User: How can a nanobody grip a site that combines an exposed strand edge, hydrophobic helix surfaces and scattered charges? The target is Enhancer of rudimentary homolog from flowering plants.

Target sequence: MANRHTIILMQTSQNRATRTFMDYDSISQAMDGICGLYERKLKELNPAVRNITYDIADLYNFIDGLADMCALVYDHSVKAYLPYDRQWIKQRTFQQLKKLAH

Starting nanobody: DVQLVESGGGLVQPGGSLRLSCAASGFAVRDLETGWFRQAPGKEREFIGAIKAGDDIIFYAVSVKGRFTISRDNSKNTLYLQMNSLRPEDTAVYYCAALETDDDTGEETRYWGQGTLVTVSS

Predicted starting complex, target first:
């Protein structure tokens, strides 16, 4: 399957200096990246804990706590980046976490 | 060749505990994402949880929150599901699964065990 280049735009706090972006070769890699941000935060907050565990409600709370977030995903058929909101990102991260089922 | 064999199923009373095992061969359990599913009669297969390759990061379905624990013993090449506070609605065939992703192509191959029956009844 052709890769769909994916750009994640986010602002992590109310401070505008926290605006940033990350780009990925595919939607799948972008969703892994977002989950990875949360997982890294969990490791930093709990450095003595060897096993990091969470459920979807935990991830959704993390995403909802960001001041702003959206995705731009390249679409080969229209040859342009299409915008997707926070709700779409939440749904795609859940799908990525359950990829064993697919 | 990759194989997954579940064991440890049986009849247990409500409130009881049971540990399921999934013996893996043909791969090291730490090298692939692995996890547990269940299927009750007449229902679709339900995701329970998964543990990532290489890392000790575990994601659980909300339905089993606080009652089920997934763990991995690399020396025995075995994945475990510890089930506590069992309820009649946990009655199902439990399956383990593994996901192999080709690093170069991204091609995904999924492996399933045969399942082990857990019945929770008085």
């Amino acid at each position: 399957m052709a890769n769909r280049h994916t750009i994640i735009l986010m602002q992590t706090s109310q401070n505008r200096a926290t605006r940033t972006f990350m780009d990925y070769d595919s939607i799948s890699q972008a969703m892994d990246g977002i989950c990875g941000l949360y997982e890294r935060k969990l490791k930093e907050l709990n450095p003595a804990v060897r096993n990091i565990t969470y459920d979807i409600a935990d991830l959704y709370n993390f995403i909802d706590g960001l001041a702003d977030m959206c995705a731009l995903v390249y679409d080969h058929s229209v040859k342009a980046y299409l915008p997707y909101d926070r709700q779409w990102i939440k749904q795609r991260t859940f799908q990525q976490l359950k990829k064993l089922a697919h | 060749d990759v194989q997954l064999v579940e064991s440890g199923g049986g009849l247990v009373q409500p409130g009881g505990s049971l540990r399921l095992s999934c013996a893996a061969s043909g791969f090291a359990v730490r090298d692939l994402e692995t996890g547990w599913f269940r299927q009750a009669p007449g229902k679709e297969r339900e995701f329970i949880g998964a543990i990532k390759a290489g890392d000790d990061i575990i994601f659980y379905a909300v339905s089993v929150k606080g009652r089920f624990t997934i763990s991995r013993d690399n020396s025995k090449n075995t994945l475990y599901l510890q089930m506590n506070s069992l309820r009649p609605e946990d009655t199902a065939v439990y399956y383990c699964a593994a996901l192999e992703t080709d690093d170069d192509t991204g091609e995904e191959t999924r492996y399933w065990g045969q399942g082990t029956l857990v019945t929770v009844s008085s």

Advisor: It has to satisfy backbone hydrogen bonds and cover nonpolar groups without burying unpaired charges. All structures and outcomes here are model predictions, untested by experiment. Numbering runs sequentially along each chain, not by an antibody scheme, and residues are the nanobody's unless marked as the target's.

User: What does T34D+G35E do?

Advisor: In the starting design, our baseline, both CDR1 residues graze target L100. Predicted binding is greatly reduced, and no reliable pose emerges. Two carboxylates near a leucine may be costly to bury, though either swap could be responsible.

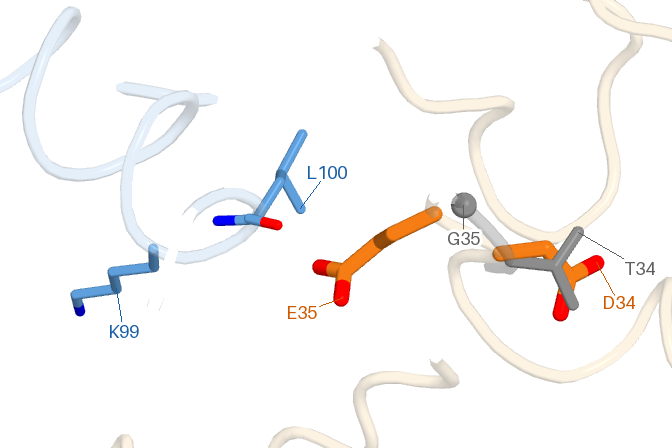
T34D+G35E near target K99 and L100, with old side chains gray, new ones orange and target residues blue. These views use one predicted model apiece and draw its polar contacts as dashes; the text goes by what most predictions agree on, which may be fewer bonds.

User: And R110Y, in CDR3?

Advisor: R110 hydrogen-bonds to the backbone of target K99 and L100 and rests against target H102. The mutant ranks far lower, with no convincing placement. A rigid ring probably cannot follow arginine's path to the end of this helix.

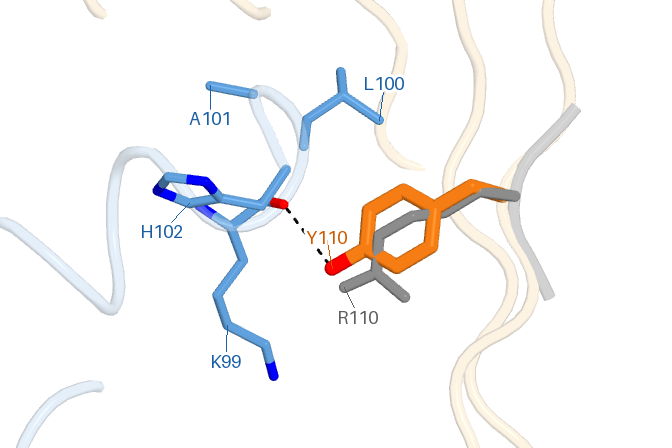
R110Y beside target K99 through H102.

User: What about T34M?

Advisor: T34 has only that light contact with target L100. Predicted binding is improved, making this the baseline. Methionine also just brushes the leucine, while binder D55 gains a salt bridge to target K43. The benefit may be indirect, through how the loops sit, since the local contact does not explain it.

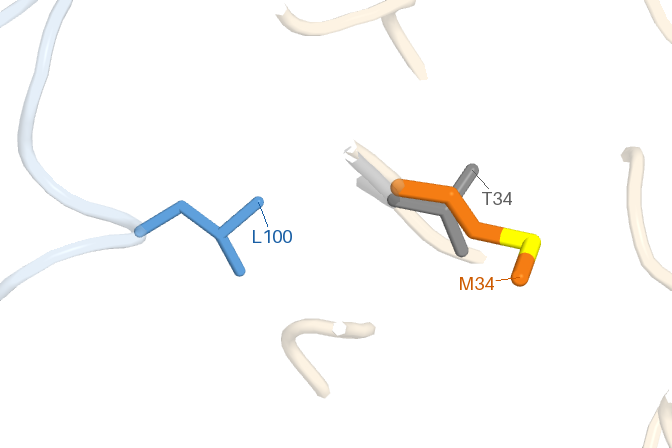
T34M next to target L100.

User: How does D56N+D103A fare?

Advisor: D56 in CDR2 forms a salt bridge with target R50, touches target N51 and pairs backbones with target I52. D103 in CDR3 has no lasting contact. The mutant outperforms in silico, and both swaps carry forward. N56 trades the salt bridge for a hydrogen bond to target N51, keeping the rest, while A103 stays uninvolved. A neutral amide may suit the strand edge, but neither swap is isolated.

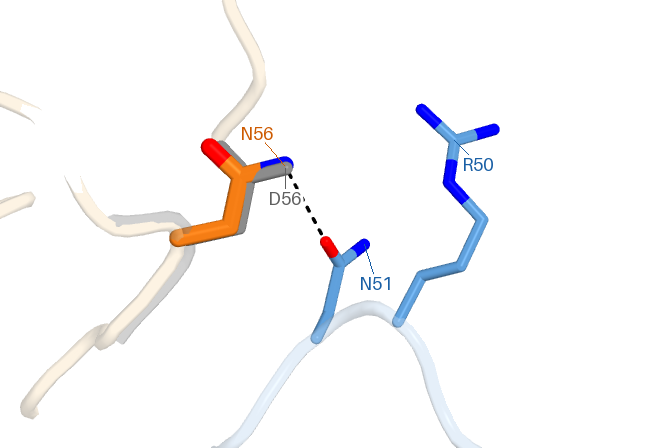
D56N with target R50 and N51.

User: What happens with I57V+A98Y?

Advisor: I57 in CDR2 lies against target E39 and K43, and A98 in CDR3 skims target L100. This pair ranks higher and joins the baseline. V57 keeps only target E39, and Y98 remains marginal. Elsewhere, F47, L99 and E108 gain contacts with target A101, L100 and K99 respectively, while F37 leaves target L100 and R110 loses its bond to target K99. The nanobody seems to settle differently against the helix, through either swap or both.

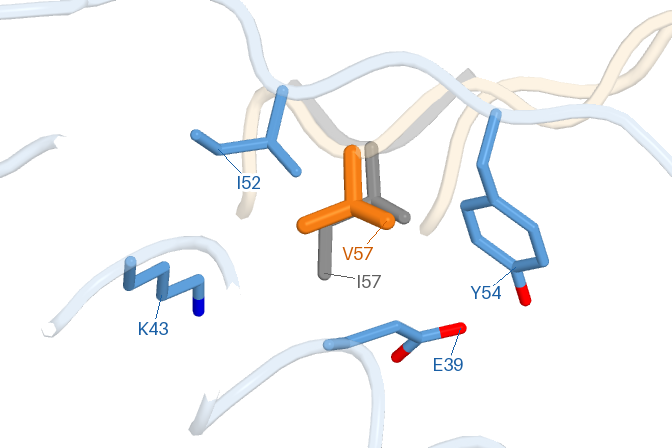
I57V among target E39, K43, I52 and Y54.

User: And A28S+R110D?

Advisor: A28 in CDR1 makes no steady contact. R110 now hydrogen-bonds to the backbone of target L100 and H102 and lies along target L100 through H102. The swaps are predicted to diminish binding sharply. S28 adds no contact, and D110 touches only target L100. Aspartate cannot donate those hydrogen bonds, so it is the likelier cause.

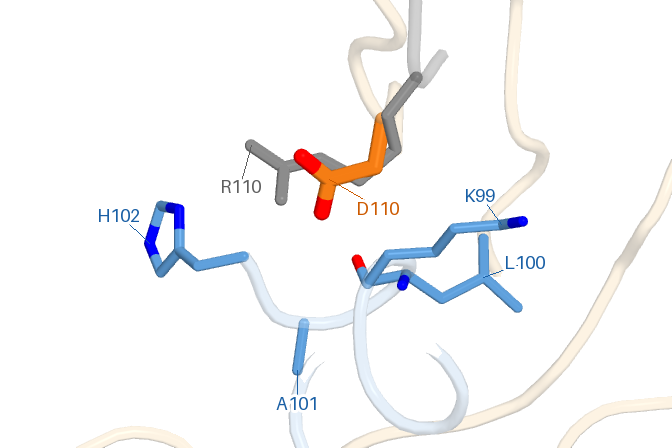
R110D alongside target K99 through H102.

User: What comes of L99W+E108G?

Advisor: In CDR3, L99 contacts target K99 and L100, and E108 forms a salt bridge with that lysine. The mutant underperforms heavily in silico. W99 retains only target K99, G108 has no stable contact, and F47 loses target A101. The missing charge pair, the bulky ring or a floppier loop could each contribute.

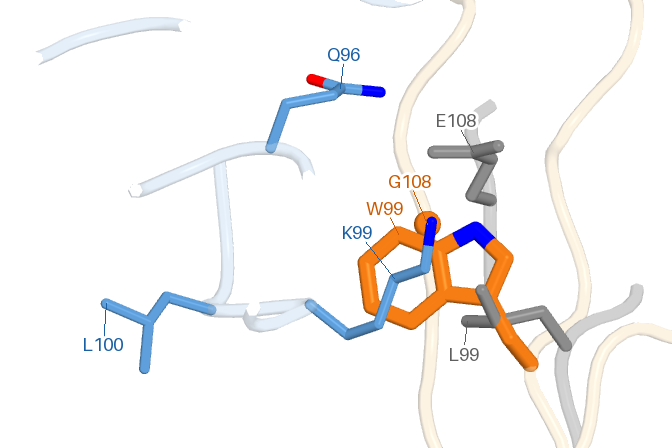
L99W+E108G near target Q96, K99 and L100.

User: What if the swap is F59I?

Advisor: F59 in CDR2 nestles among target Y54, D55, I56, F94 and L97. Predicted binding is severely reduced, and the complex has no dependable pose. Isoleucine is hydrophobic too, so this pocket probably needs the ring's reach and flat shape.

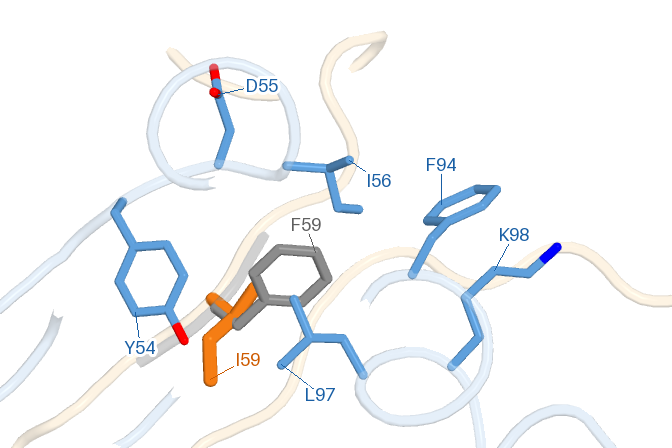
F59I amid target Y54, I56, F94 and L97.

User: How about G35V+R110M?

Advisor: G35 lightly meets target L100, while R110 bonds to the backbone at the target's C-terminus. The pair ranks far below the baseline. V35 grazes target K99, M110 touches target K99 and H102 without hydrogen bonds, and F47 loses target A101. Lost polar contacts or crowding at position 35 might explain it.

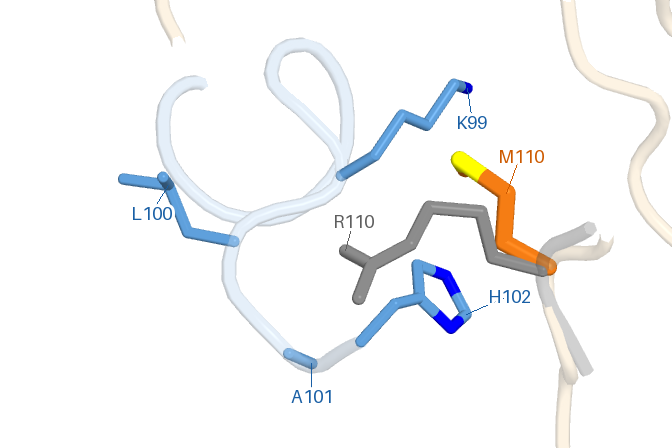
R110M with target K99 through H102.

User: And F59A+Y98R?

Advisor: F59 fills the hydrophobic pocket, whereas Y98 hardly reaches target L100. This mutant is predicted to diminish binding greatly and yields no trustworthy pose. Removing the ring is plausibly enough, given F59I, so the effect of Y98R remains unknown.

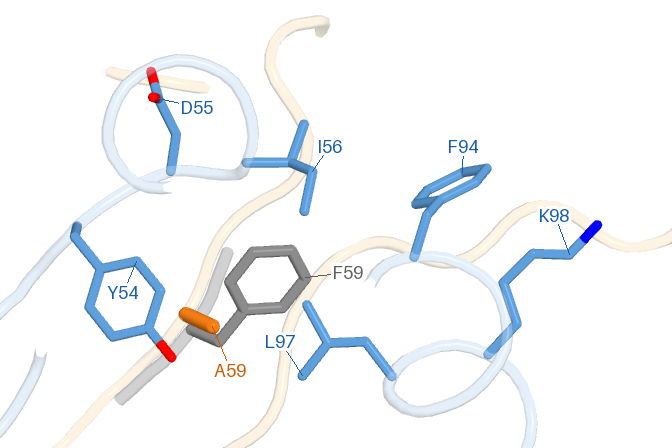
F59A amid target Y54, I56, F94 and L97.

User: Where does V57A+A97R land?

Advisor: V57 leans on target E39, and A97 in CDR3 on target L100. It ranks lower. A57 adds target I52, and R97 hydrogen-bonds to the backbone of target L100. R110 regains its bond to target K99, but L99 and R110 stop packing against target L100, and E108 against target K99. The new arginine may displace its neighbours, though V57A could share the cost.

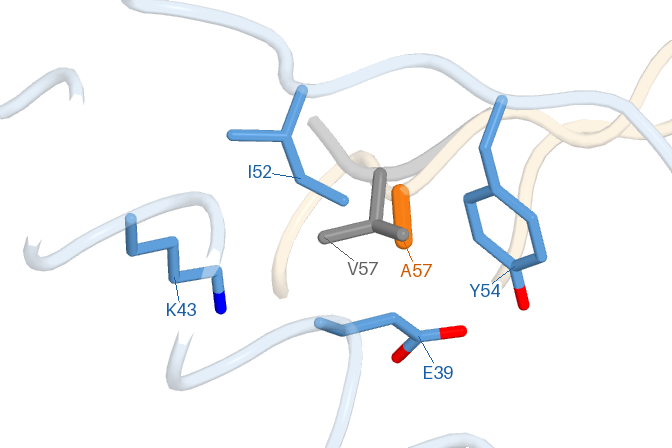
V57A among target E39, K43, I52 and Y54.

User: What does D55Y+R110V give?

Advisor: Binder D55 in CDR2 pairs with target K43, and R110 holds the target's C-terminal backbone. Predicted binding is essentially unchanged, and the baseline stays. Y55 lies against target K43, V110 touches only target L100, V57 gains target Y54, and L99 loses target L100. New CDR2 packing may offset a loss at position 110, or valine may simply be tolerated there.

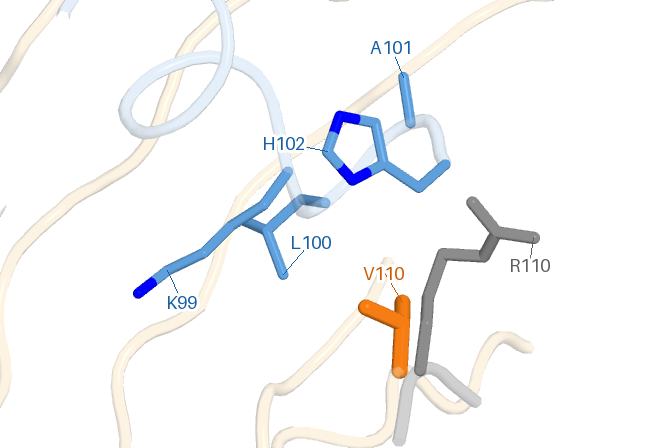
R110V beside target K99 through H102.

User: And E33Q+M34V, in CDR1?

Advisor: Both original residues brush target L100, and E33 also skims target K99. The mutant ranks much lower, without a credible pose. Such faint contacts explain little. Lost attraction to the lysine or altered support for the loops are possibilities.

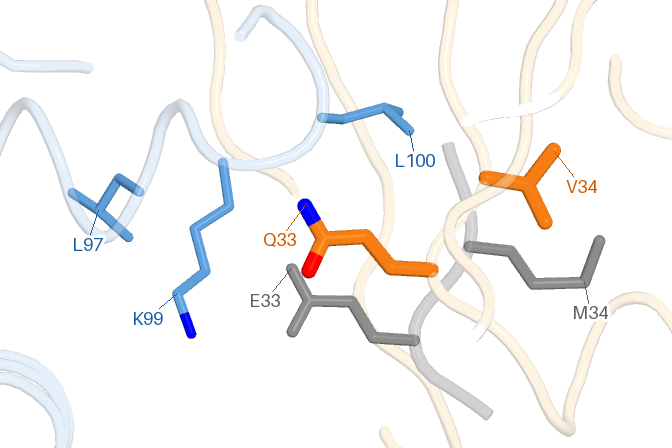
E33Q+M34V near target L97, K99 and L100.

User: How does M34F compare?

Advisor: M34 sits at the fringe of target L100. The mutant strongly underperforms in silico. F34 is just as peripheral, but F37 regains target L100, R110 bonds to target K99 again, and F47 loses target A101. That partly reverses the shift seen with I57V+A98Y, suggesting that a rigid ring seats this face less well than flexible methionine.

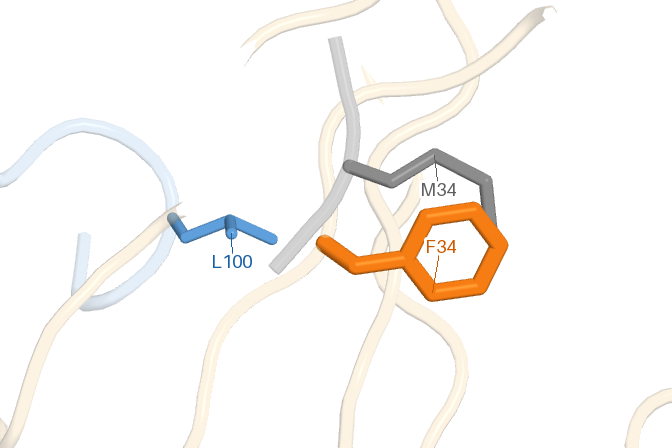
M34F next to target L100.

User: What about K52E+N56D?

Advisor: K52 in CDR2 forms a salt bridge with target E39, and N56 hydrogen-bonds to target N51 and I52. Predicted binding is drastically reduced, with no reliable placement. Earlier baselines dock with D56, so repulsion between E52 and target E39 is the likelier main cause.

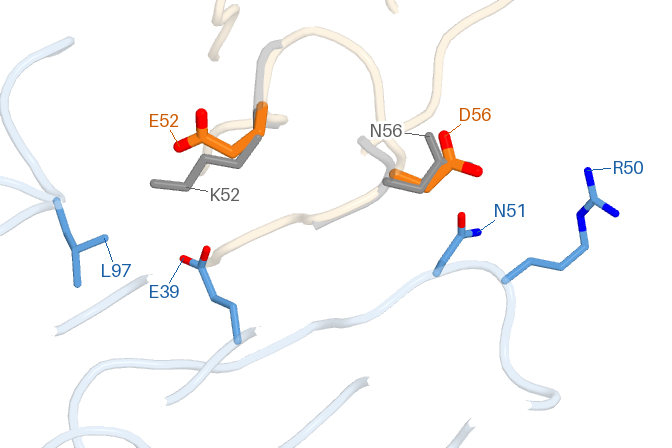
K52E+N56D laid onto the baseline's pose, with target E39, R50, N51 and L97.

User: And M34T+R110D?

Advisor: M34 grazes target L100, and R110 runs along target L100 through H102. This combination ranks lower. T34 still grazes the leucine, D110 touches only target H102, and L99 loses target L100. Both swaps probably cost something, although the contacts do not explain why the drop is smaller than with A28S+R110D.

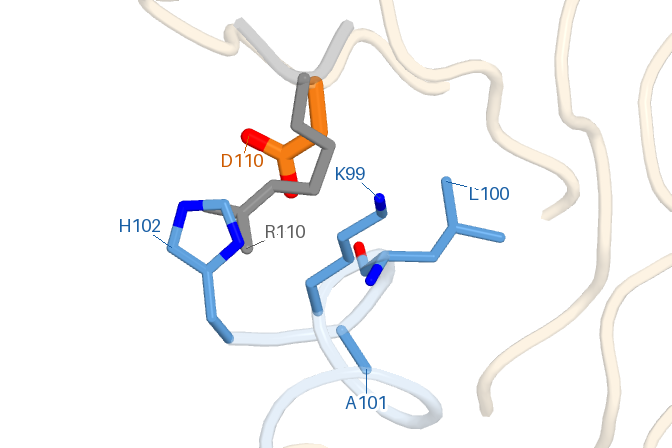
R110D near target K99 through H102.

User: What is the effect of V57P+I58M?

Advisor: V57 touches target E39, while I58 pairs its backbone with target I52 and Y54 and rests on target T53. The swaps are predicted to diminish binding steeply. Both positions keep those contacts and M58 adds target N51, but N56 loses its hold on target N51 and I52. Proline's constrained backbone may distort the strand, though methionine could also crowd N56.

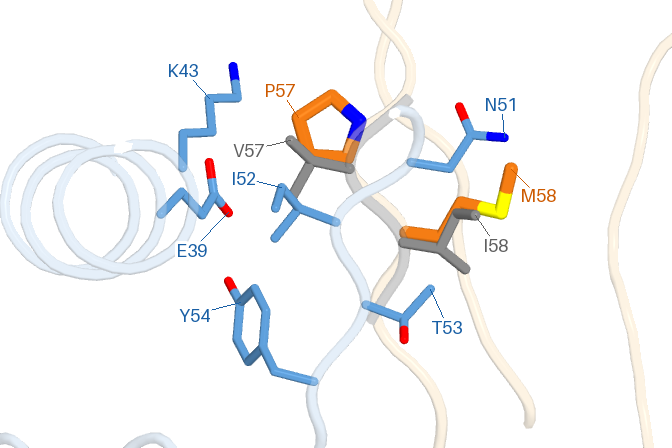
V57P+I58M with target E39, K43 and N51 through Y54.

User: And N56R?

Advisor: N56 bonds to target N51 and the backbone of target I52. Predicted binding is about the same, so the baseline keeps asparagine. R56 preserves the backbone pairing, bonds to the backbone of target V49 and touches target R50. V57 gains target K43 and Y54, but I58 loses target T53, and binder D55 approaches the like-charged target E39. Gains and losses appear to cancel.

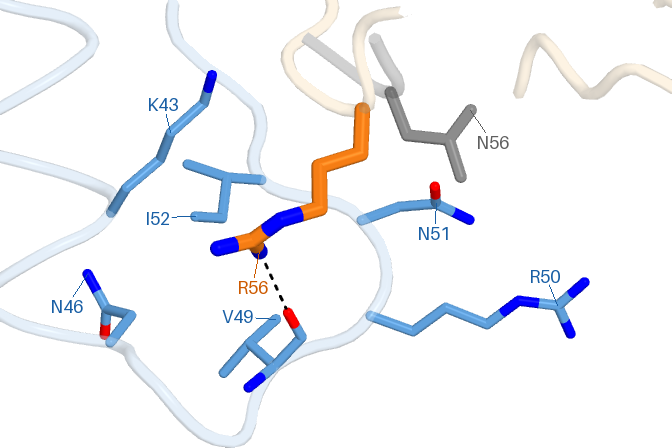
R56, from the swap N56R, near target K43 and V49 through I52.

User: Which design ranks highest overall?

Advisor: The one carrying T34M+D56N+I57V+A98Y+D103A, whose predicted binding is greatly improved over the start and whose interface is modelled with confidence.

Its sequence: DVQLVESGGGLVQPGGSLRLSCAASGFAVRDLEMGWFRQAPGKEREFIGAIKAGDNVIFYAVSVKGRFTISRDNSKNTLYLQMNSLRPEDTAVYYCAYLETDADTGEETRYWGQGTLVTVSS

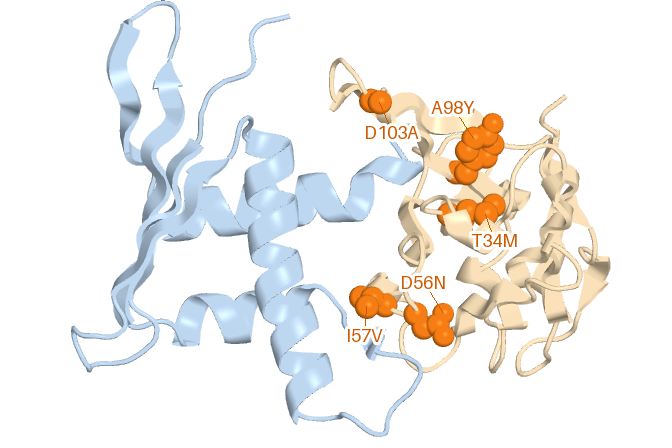
The whole complex, with the target pale blue, the nanobody pale orange and side chains that differ from the start as orange spheres.

User: So what does this target want from a binder?

Advisor: The predictions favor a strand that pairs with target I52 and Y54 through the backbones of positions 56, 58 and 60, with the aromatic F59 in the adjoining pocket. Asparagine or arginine serves at 56, and valine fits at 57. Complementary charges surround this core: K52 meets target E39, D55 meets target K43, framework K65 meets target D55 and D58, and E108 meets target K99.

At the target's C-terminal helix, they favor nonpolar cover from F37, F47, a small A97 and L99, with flexible methionine at 34. Arginine at 110 supplies hydrogen bonds to the target backbone, and only valine combined with D55Y matches it.

They disfavor shrinking F59, phenylalanine at 34 and tyrosine at 110. Less certainly, since the evidence comes from paired swaps, they also argue against acids at 34, 52 or 110, proline at 57, enlarging G35, A97 or L99, and removing the charge at 108.